# Mutating a nanobody against a Plesiomonas ProQ/FINO family protein

The surface this nanobody covers on its target, a ProQ/FINO family protein from Plesiomonas, is a mix of helix and loop. A leucine-rich helix near the N-terminus runs into a short loop, and a second loop from further along the chain lies alongside, flanked by helical residues. All structures and outcomes here are computed, and none has been tested in the lab.

Target sequence, which may be one domain of the protein: MSTKKNAEKRQLARQLLTTLWPELFDFNAPRPLKIGIMDDMLVSAKAQSIPLQLADIRLCLRTYTLRTLYQKSLINGGERFDLNGEPCGIVTPEQQEMAKQTLSNMHKKVKNKQHVNTEQA

Starting nanobody: EVQLQASGGGLVQAGGSLRLSCAASGSIYSPPIWAWYRQSPGKERELVAKSIAEYTGYADSVKGRFTISNDAAKNTVDLQMNSLKPEDTAVYYCNALFRRSPDDKGPLDSVWGQGTQVTVSS

Co-folded model of the target and the binder:
């Protein structure tokens, strides 16, 4: 169960990412991100005088990338994209495999939680 | 055209309180990122407080004394300043970063209010 602070953090991440870098971030149709994009985000924020700290950016990226749709975008593979929405690399086969494992682990955690609740009923 | 109107400054004795307010007029597509800055003579403008939705942050020099708040319905941001010190004497500026429309993909627009003088006498 999410706490109020966790829900607020997710709302912040959605608002910040889609407002600040709309050419890249789309929670409904995510694309693989550039390796090292966190550094680019920090540079971009400083250039625009946006009062964000590194911790804020890290939280937003964790929120964005630890979602099923994002992991599926890695599994599908293809190009990675920078803050301007331009291609800048690829998802390697090894990275695709890691994403499959990550998604599988996310599904196992949800299934185990539902299984425990059902047996206790 | 988006404009910011700031108010609430003035002269106050050390230990006193003031509340600054800043209101945006005009069309804003996204909720603004709000900030209060201040500038003393001979010094660079410094960030005092920021408000991004429900997330807030403060300069170390004002933590525990200043509180930023926003009202999305009114498109306003306030800065409550308590336990004021002579070192808080400065011109205070509000700033909003925002987008004008959903089609706007470039850098955020930035608008500044006119400065408001806060003077804290010892």
């Amino acid at each position: 169960m999410s706490t109020k602070k966790n829900a607020e953090k997710r709302q912040l991440a959605r608002q910040l990412l889609t407002t600040l870098w709309p050419e890249l971030f789309d929670f409904n149709a995510p694309r693989p991100l550039k390796i090292g994009i966190m550094d680019d985000m920090l540079v971009s924020a400083k250039a625009q005088s946006i009062p964000l700290q590194l911790a804020d950016i890290r939280l937003c990226l964790r929120t964005y990338t630890l979602r099923t749709l994002y992991q599926k975008s890695l599994i599908n593979g293809g190009e990675r994209f920078d803050l301007n929405g331009e291609p800048c690399g690829i998802v390697t086969p090894e990275q695709q495999e890691m994403a499959k494992q990550t998604l599988s682990n996310m599904h196992k955690k949800v299934k185990n939680k539902q299984h425990v609740n059902t047996e206790q009923a | 055209e988006v404009q910011l109107q700031a108010s609430g400054g003035g002269l106050v004795q050390a230990g006193g309180s003031l509340r600054l307010s800043c209101a945006a007029s005009g069309s804003i597509y996204s909720p603004p990122i709000w900030a209060w800055y201040r500038q003393s003579p001979g010094k660079e403008r410094e960030l005092v407080a920021k408000s991004i939705a429900e997330y807030t942050g403060y300069a170390d020099s004002v933590k525990g004394r200043f509180t930023i708040s926003n009202d999305a319905a009114k498109n306003t941001v306030d800065l409550q300043m308590n336990s004021l010190k002579p070192e808080d004497t400065a011109v205070y500026y509000c700033n909003a970063l925002f987008r004008r429309s959903p089609d706007d993909k470039g850098p955020l627009d930035s608008v500044w209010g006119q400065g408001t003088q806060v003077t804290v006498s010892s």

Numbering is sequential along each chain and follows no antibody scheme. Mutations are always in the nanobody, and each variant is made from and compared with the template, meaning the best design so far.

## Variant 1: Ile33Leu

Predicted binding is reduced. In the template, Ile33 of CDR1 packs against target Pro51, while the variant has no reliable bound pose. Leucine is just as hydrophobic and about the same size, but it branches one carbon further from the backbone. That suggests shape matters here, and Ile33 stays.

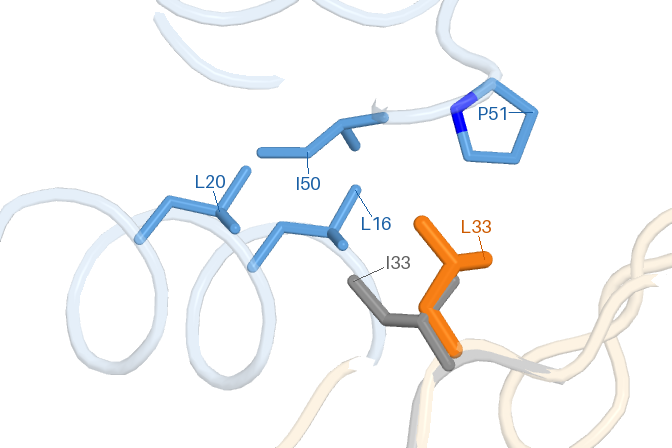
Ile33Leu laid onto the template's pose near target Leu16, Leu20, Ile50 and Pro51, with the old side chain gray, the new one orange and target residues blue. Only one of the repeated predictions is pictured each time, with dashes for its possible hydrogen bonds; the discussion ignores those that don't recur across predictions.

## Variant 2: Leu97Met + Arg99Gln

This pair is a large predicted loss. Both positions are in CDR3, where Leu97 rests on target Ile50, and Arg99 hydrogen bonds to the backbone of target Thr19 while lying against Pro22. The variant cannot be placed on the target with confidence. Methionine is more flexible than leucine, and glutamine lacks arginine's reach and charge, so either mutation could be responsible. Neither is kept.

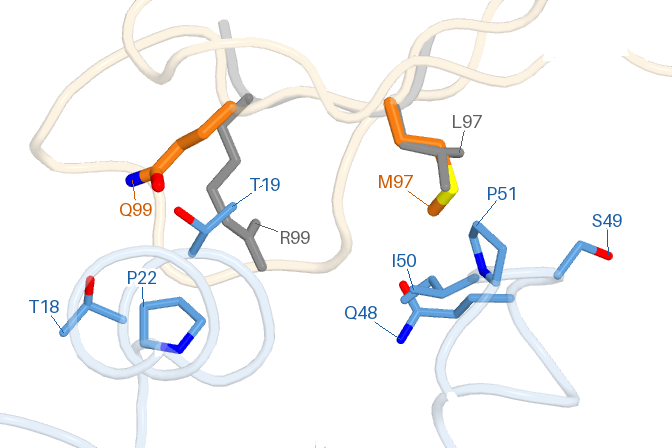
Leu97Met + Arg99Gln laid onto the template's pose, with target residues including Thr19, Pro22 and Ile50.

## Variant 3: Pro31Ile + Tyr55Leu

Predicted binding is improved. Pro31 in CDR1 only grazes target Gln15, whereas isoleucine packs against it. In CDR2, Tyr55 touches target Leu12 and Asp56 and hydrogen bonds to the latter, while leucine retains only the packing on Asp56.

The pair therefore comes out ahead despite giving up a hydrogen bond. Better coverage of the target helix by Ile31 is a plausible reason, but the credit cannot be divided between the mutations. Both go into the new template.

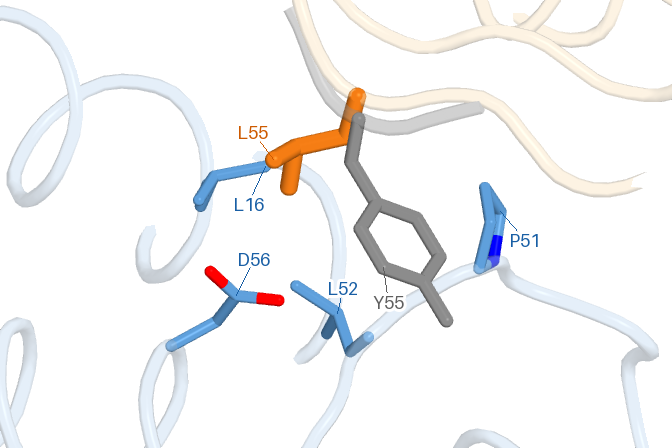
Tyr55Leu near target Leu16, Pro51, Leu52 and Asp56, with the old binder laid onto the new pose.

## Variant 4: Asp103Ser

Predicted binding is essentially unchanged. Neither aspartate nor serine at this CDR3 position makes a lasting contact with the target, so the negative charge seems dispensable. With nothing gained, the template keeps Asp103.

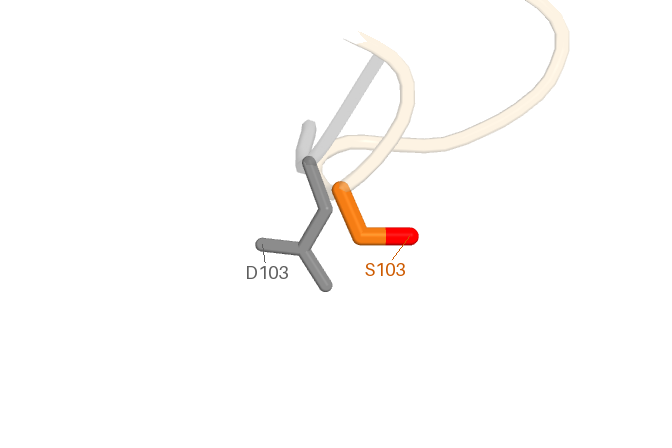
Asp103Ser with the old binder laid onto the new pose and no target residue close enough to draw.

## Variant 5: Tyr29Phe

This variant ranks about level with the template. The mutation removes a hydroxyl from a CDR1 ring that has no steady hold on the target before or after. There is apparently no interface role for that hydroxyl, and the mutation is not carried forward.

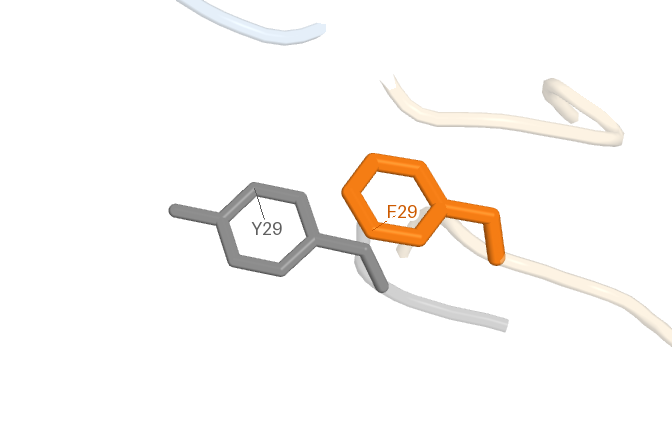
Tyr29Phe, with no target residue near enough to be shown.

## Variant 6: Lys105Ser + Leu108Ile

Predicted affinity is much lower. In the template's CDR3, Lys105 packs on target Pro22 and Leu108 just brushes target Thr19. With both mutated, no dependable pose emerges.

Lysine's long carbon chain can lie along a proline ring in a way that serine cannot. Isoleucine at 108 also brings a branch closer to the backbone, which might alter the loop. The two effects are not separated, and both mutations are dropped.

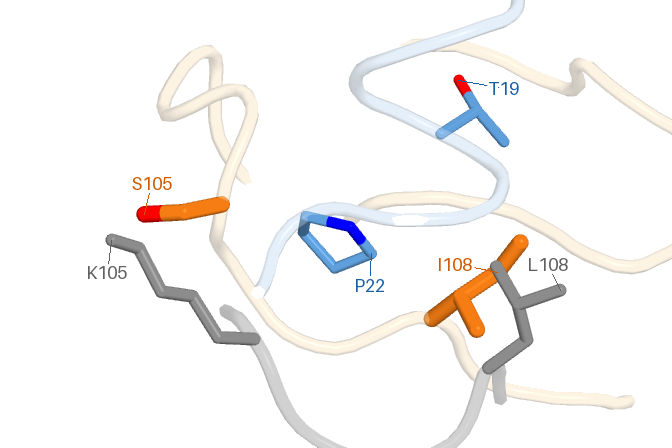
Lys105Ser + Leu108Ile laid onto the template's pose beside target Thr19 and Pro22.

## Variant 7: Leu55Arg

The result is a far poorer predicted binder. Leu55 packs against target Asp56, so arginine might look like a way to add a salt bridge, yet the variant yields no trustworthy pose. The aspartate has hydrophobic neighbours on the target, including Leu16, Pro51 and Leu52, and a charged group may be costly to fit among them. Leu55 remains.

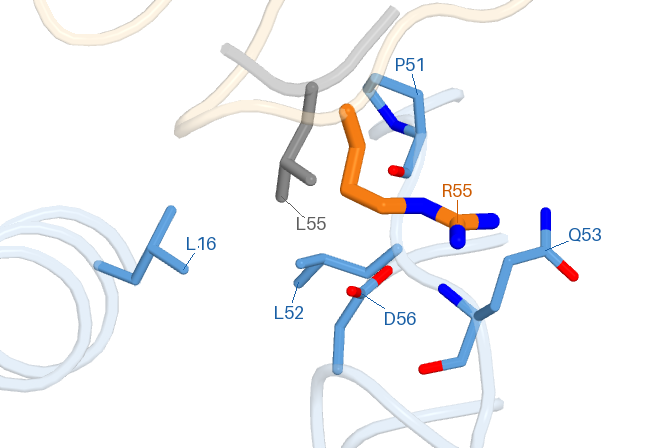
Leu55Arg laid onto the template's pose near target Leu16, Pro51, Leu52, Gln53 and Asp56.

## Variant 8: Arg99Tyr

Predicted binding is sharply reduced. Arg99 donates a hydrogen bond to the backbone of target Thr19 and packs on both Thr19 and Pro22, while the tyrosine variant's placement is uncertain.

Backbone carbonyls near the end of a helix make good partners for a positive, flexible hydrogen-bond donor. A rigid, neutral ring probably cannot take over that job. This would also fit the loss in variant 2, where glutamine replaced the arginine alongside another mutation. The template keeps Arg99.

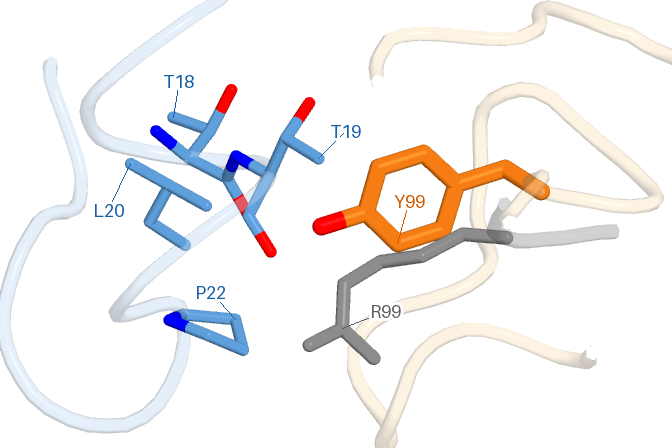
Arg99Tyr laid onto the template's pose next to target Thr18, Thr19, Leu20 and Pro22.

## Variant 9: Tyr29Phe + Asp103Ser

Together these leave predicted affinity about where it was. Both positions still lack a consistent target contact, as they did when mutated singly. The combination shows no hidden benefit and is set aside.

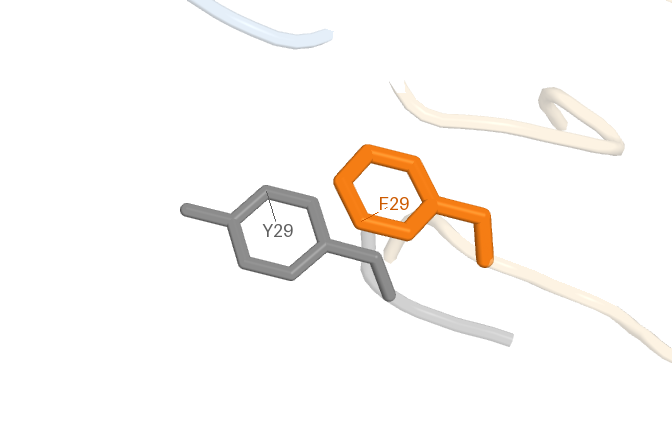
The Tyr29Phe site of this double variant, with no target residue within drawing range.

## Variant 10: Lys50Gln

This variant ranks far lower. Lys50 of the nanobody's CDR2 packs on target Pro51 in the template, and with glutamine there is no convincing bound arrangement.

In the starting design, the same lysine also formed a salt bridge with target Asp56 and a hydrogen bond to the Pro51 backbone. Its length and positive charge may both suit this loop, although the template's packing contact alone does not explain so large a loss. Lys50 is retained.

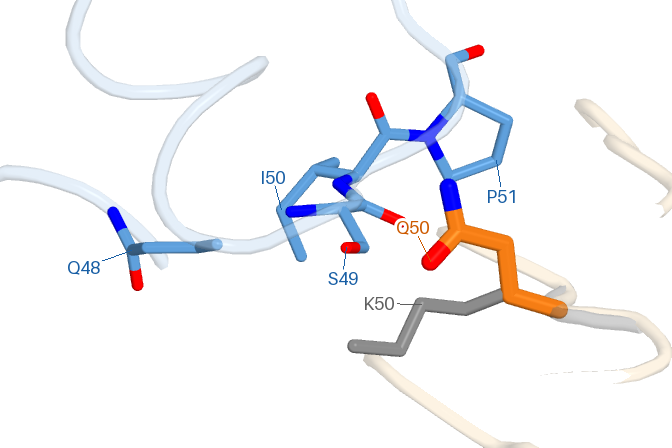
Lys50Gln laid onto the template's pose by target Gln48, Ser49, Ile50 and Pro51.

## Variant 11: Leu55Ile + Lys105Phe

Here there is a large predicted loss. The template has Leu55 against target Asp56 and Lys105 against target Pro22, and the variant settles into no clear pose. Isoleucine moves the branch point at 55, while phenylalanine trades a flexible cation for a stiff ring at 105.

Both variants that replace Lys105 fare badly, which hints that it matters, but each carries another mutation. The template stays as it is.

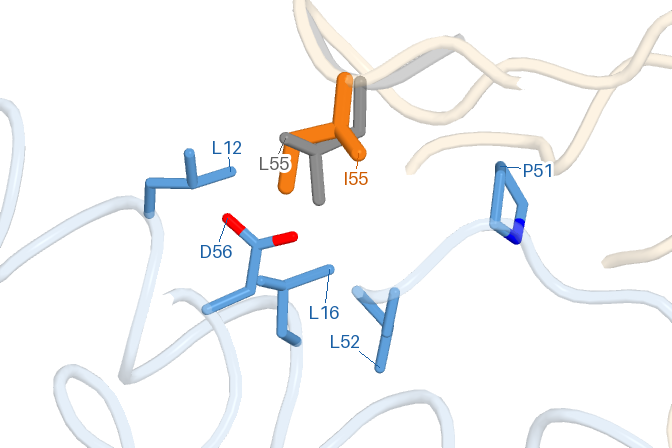
The Leu55Ile site of this double variant, with target Leu12, Leu16, Pro51, Leu52 and Asp56.

## Variant 12: Ile52Leu

Predicted binding is about the same. Ile52 in the nanobody's CDR2 packs on target Leu16, and leucine keeps that contact while also reaching target Leu20. This hydrophobic spot seems to accept either isomer, unlike position 33. The added contact brings no clear advantage, so Ile52 stays.

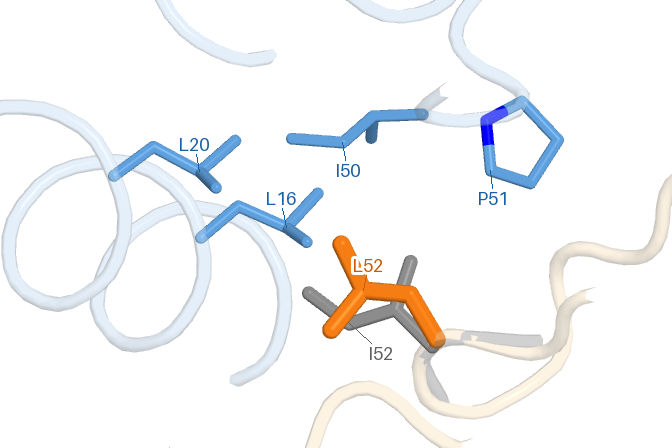
Ile52Leu among target Leu16, Leu20, Ile50 and Pro51.

## Variant 13: Leu97Glu

Predicted affinity is much higher. Leu97 touched target Ile50 in the starting design, but it has no steady target contact in the current template, and neither does the glutamate.

The contacts therefore do not explain the gain. A charged residue might change how CDR3 sits against the rest of the nanobody, but that is conjecture. Glu97 joins Ile31 and Leu55 in the new template.

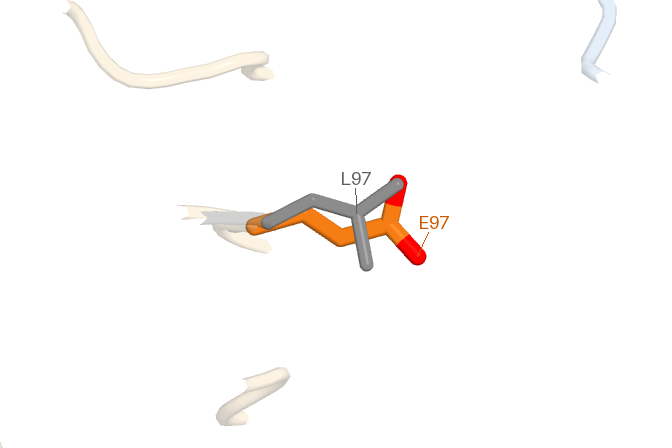
Leu97Glu, with no target residue close enough to appear.

## Variant 14: Asp104Tyr

The variant ranks lower than the template. Asp104 in CDR3 makes only glancing contact with target Pro22, and tyrosine has no stable contact at all.

Other contacts shift as well. Nanobody Pro32, Ile33 and Ile52 now pack on target Thr19, while Ser30 loses Thr19, Ile31 loses target Gln15 and Leu55 loses target Leu52. This suggests that a mutation at the edge can nudge the whole binder into a less favorable position. Asp104 is kept.

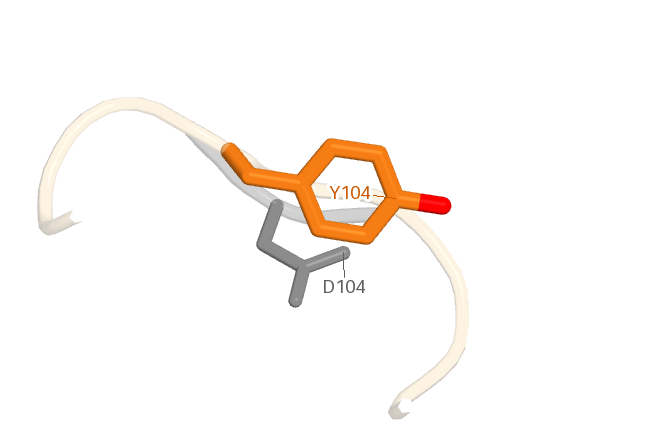
Asp104Tyr, with no target residue lying close enough to draw.

## Variant 15: Ile31Gln

Predicted binding is reduced. Where Ile31 packs on target Gln15, glutamine only skims Gln15 and Thr19. Elsewhere, nanobody Leu55 picks up target Leu16, and nanobody Ile52 loses target Pro51.

Placing glutamine opposite glutamine produces no hydrogen bond here. A compact nonpolar side chain seems to sit better on this face of the helix, and the template keeps Ile31.

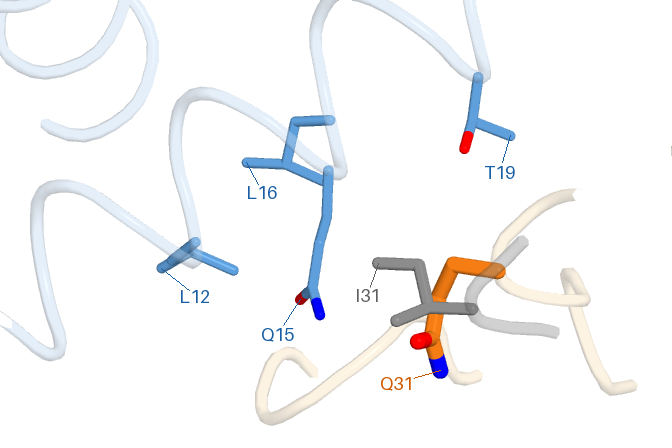
Ile31Gln facing target Leu12, Gln15, Leu16 and Thr19.

## Variant 16: Ile31Tyr

This is a poorer predicted binder. Tyrosine preserves the packing on target Gln15 and extends to target Leu12, but nanobody Ser30 comes off target Thr19 and nanobody Leu55 comes off target Leu52.

The larger ring may gain its reach at the expense of the fit elsewhere. Taken with the glutamine result, this points to both size and polarity mattering at 31, so isoleucine again stays.

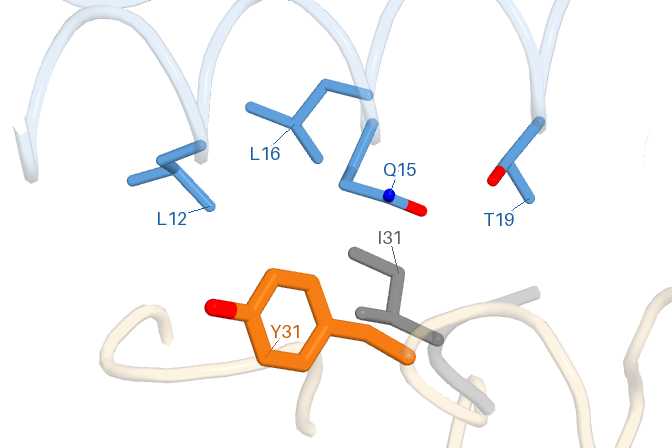
Ile31Tyr beside target Leu12, Gln15, Leu16 and Thr19.

## Variant 17: Ser30Ile + Leu55Phe

Predicted affinity is roughly unchanged. In CDR1, isoleucine packs on target Thr19 just as Ser30 does. Phenylalanine at 55 keeps leucine's contacts with target Leu52 and Asp56 and spreads onto target Leu12, Leu16 and Pro51.

An aromatic ring appears to fit this hydrophobic patch, yet the broader footprint does not lift the pair above the template. Opposing effects of the two mutations cannot be excluded, and neither is adopted.

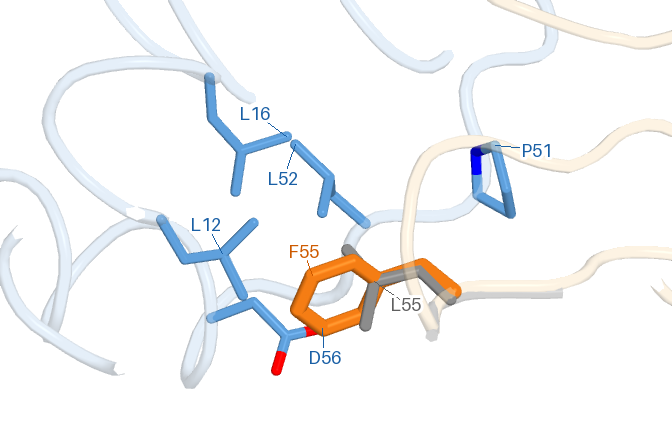
The Leu55Phe site of this double variant, with target Leu12, Leu16, Pro51, Leu52 and Asp56.

## The final design

The best design overall is variant 13, carrying Pro31Ile + Tyr55Leu + Leu97Glu. It ranks far above the starting nanobody, and its interface is predicted with confidence.

Final sequence: EVQLQASGGGLVQAGGSLRLSCAASGSIYSIPIWAWYRQSPGKERELVAKSIAELTGYADSVKGRFTISNDAAKNTVDLQMNSLKPEDTAVYYCNAEFRRSPDDKGPLDSVWGQGTQVTVSS

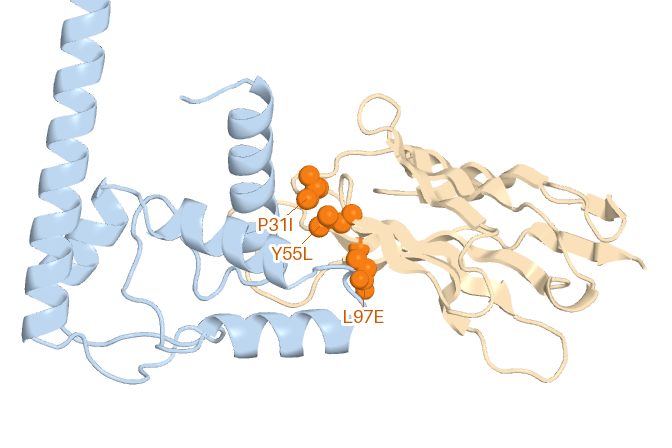
The whole final complex, with the target pale blue, the binder pale orange and side chains that differ from the start as orange spheres.

## What the predictions favor on this target

Against the target's helix and the loop containing Pro51, the predictions favor medium-sized hydrophobic side chains. Nanobody Ile31 covers target Gln15 and does better than glutamine or tyrosine. Ile33, which ends up on target Ile50, is preferred to leucine, while position 52 accepts either against target Leu16. Leu55 suits target Leu52 and Asp56, and phenylalanine is tolerated there alongside Ser30Ile. Nanobody Ser30 and Glu54 complete the coverage at target Thr19 and Leu12.

For the target's exposed backbone, the predictions favor long, positively charged donors. In the final model, nanobody Lys50 hydrogen bonds to the backbone of target Gln48, Arg99 to that of Thr19, and Lys105 to that of Pro22, and each also packs against the target. The evidence is direct for Lys50 and Arg99, but comes only from paired mutations for Lys105.

Glutamate at nanobody position 97 is strongly favored over leucine despite making no steady target contact, while the mutations tried at 29 and 103 make little difference. The predictions argue against replacing those basic residues, putting tyrosine at 104, or placing arginine at 55 simply because an aspartate is nearby. Extra contacts alone are no guide to higher predicted affinity on this surface.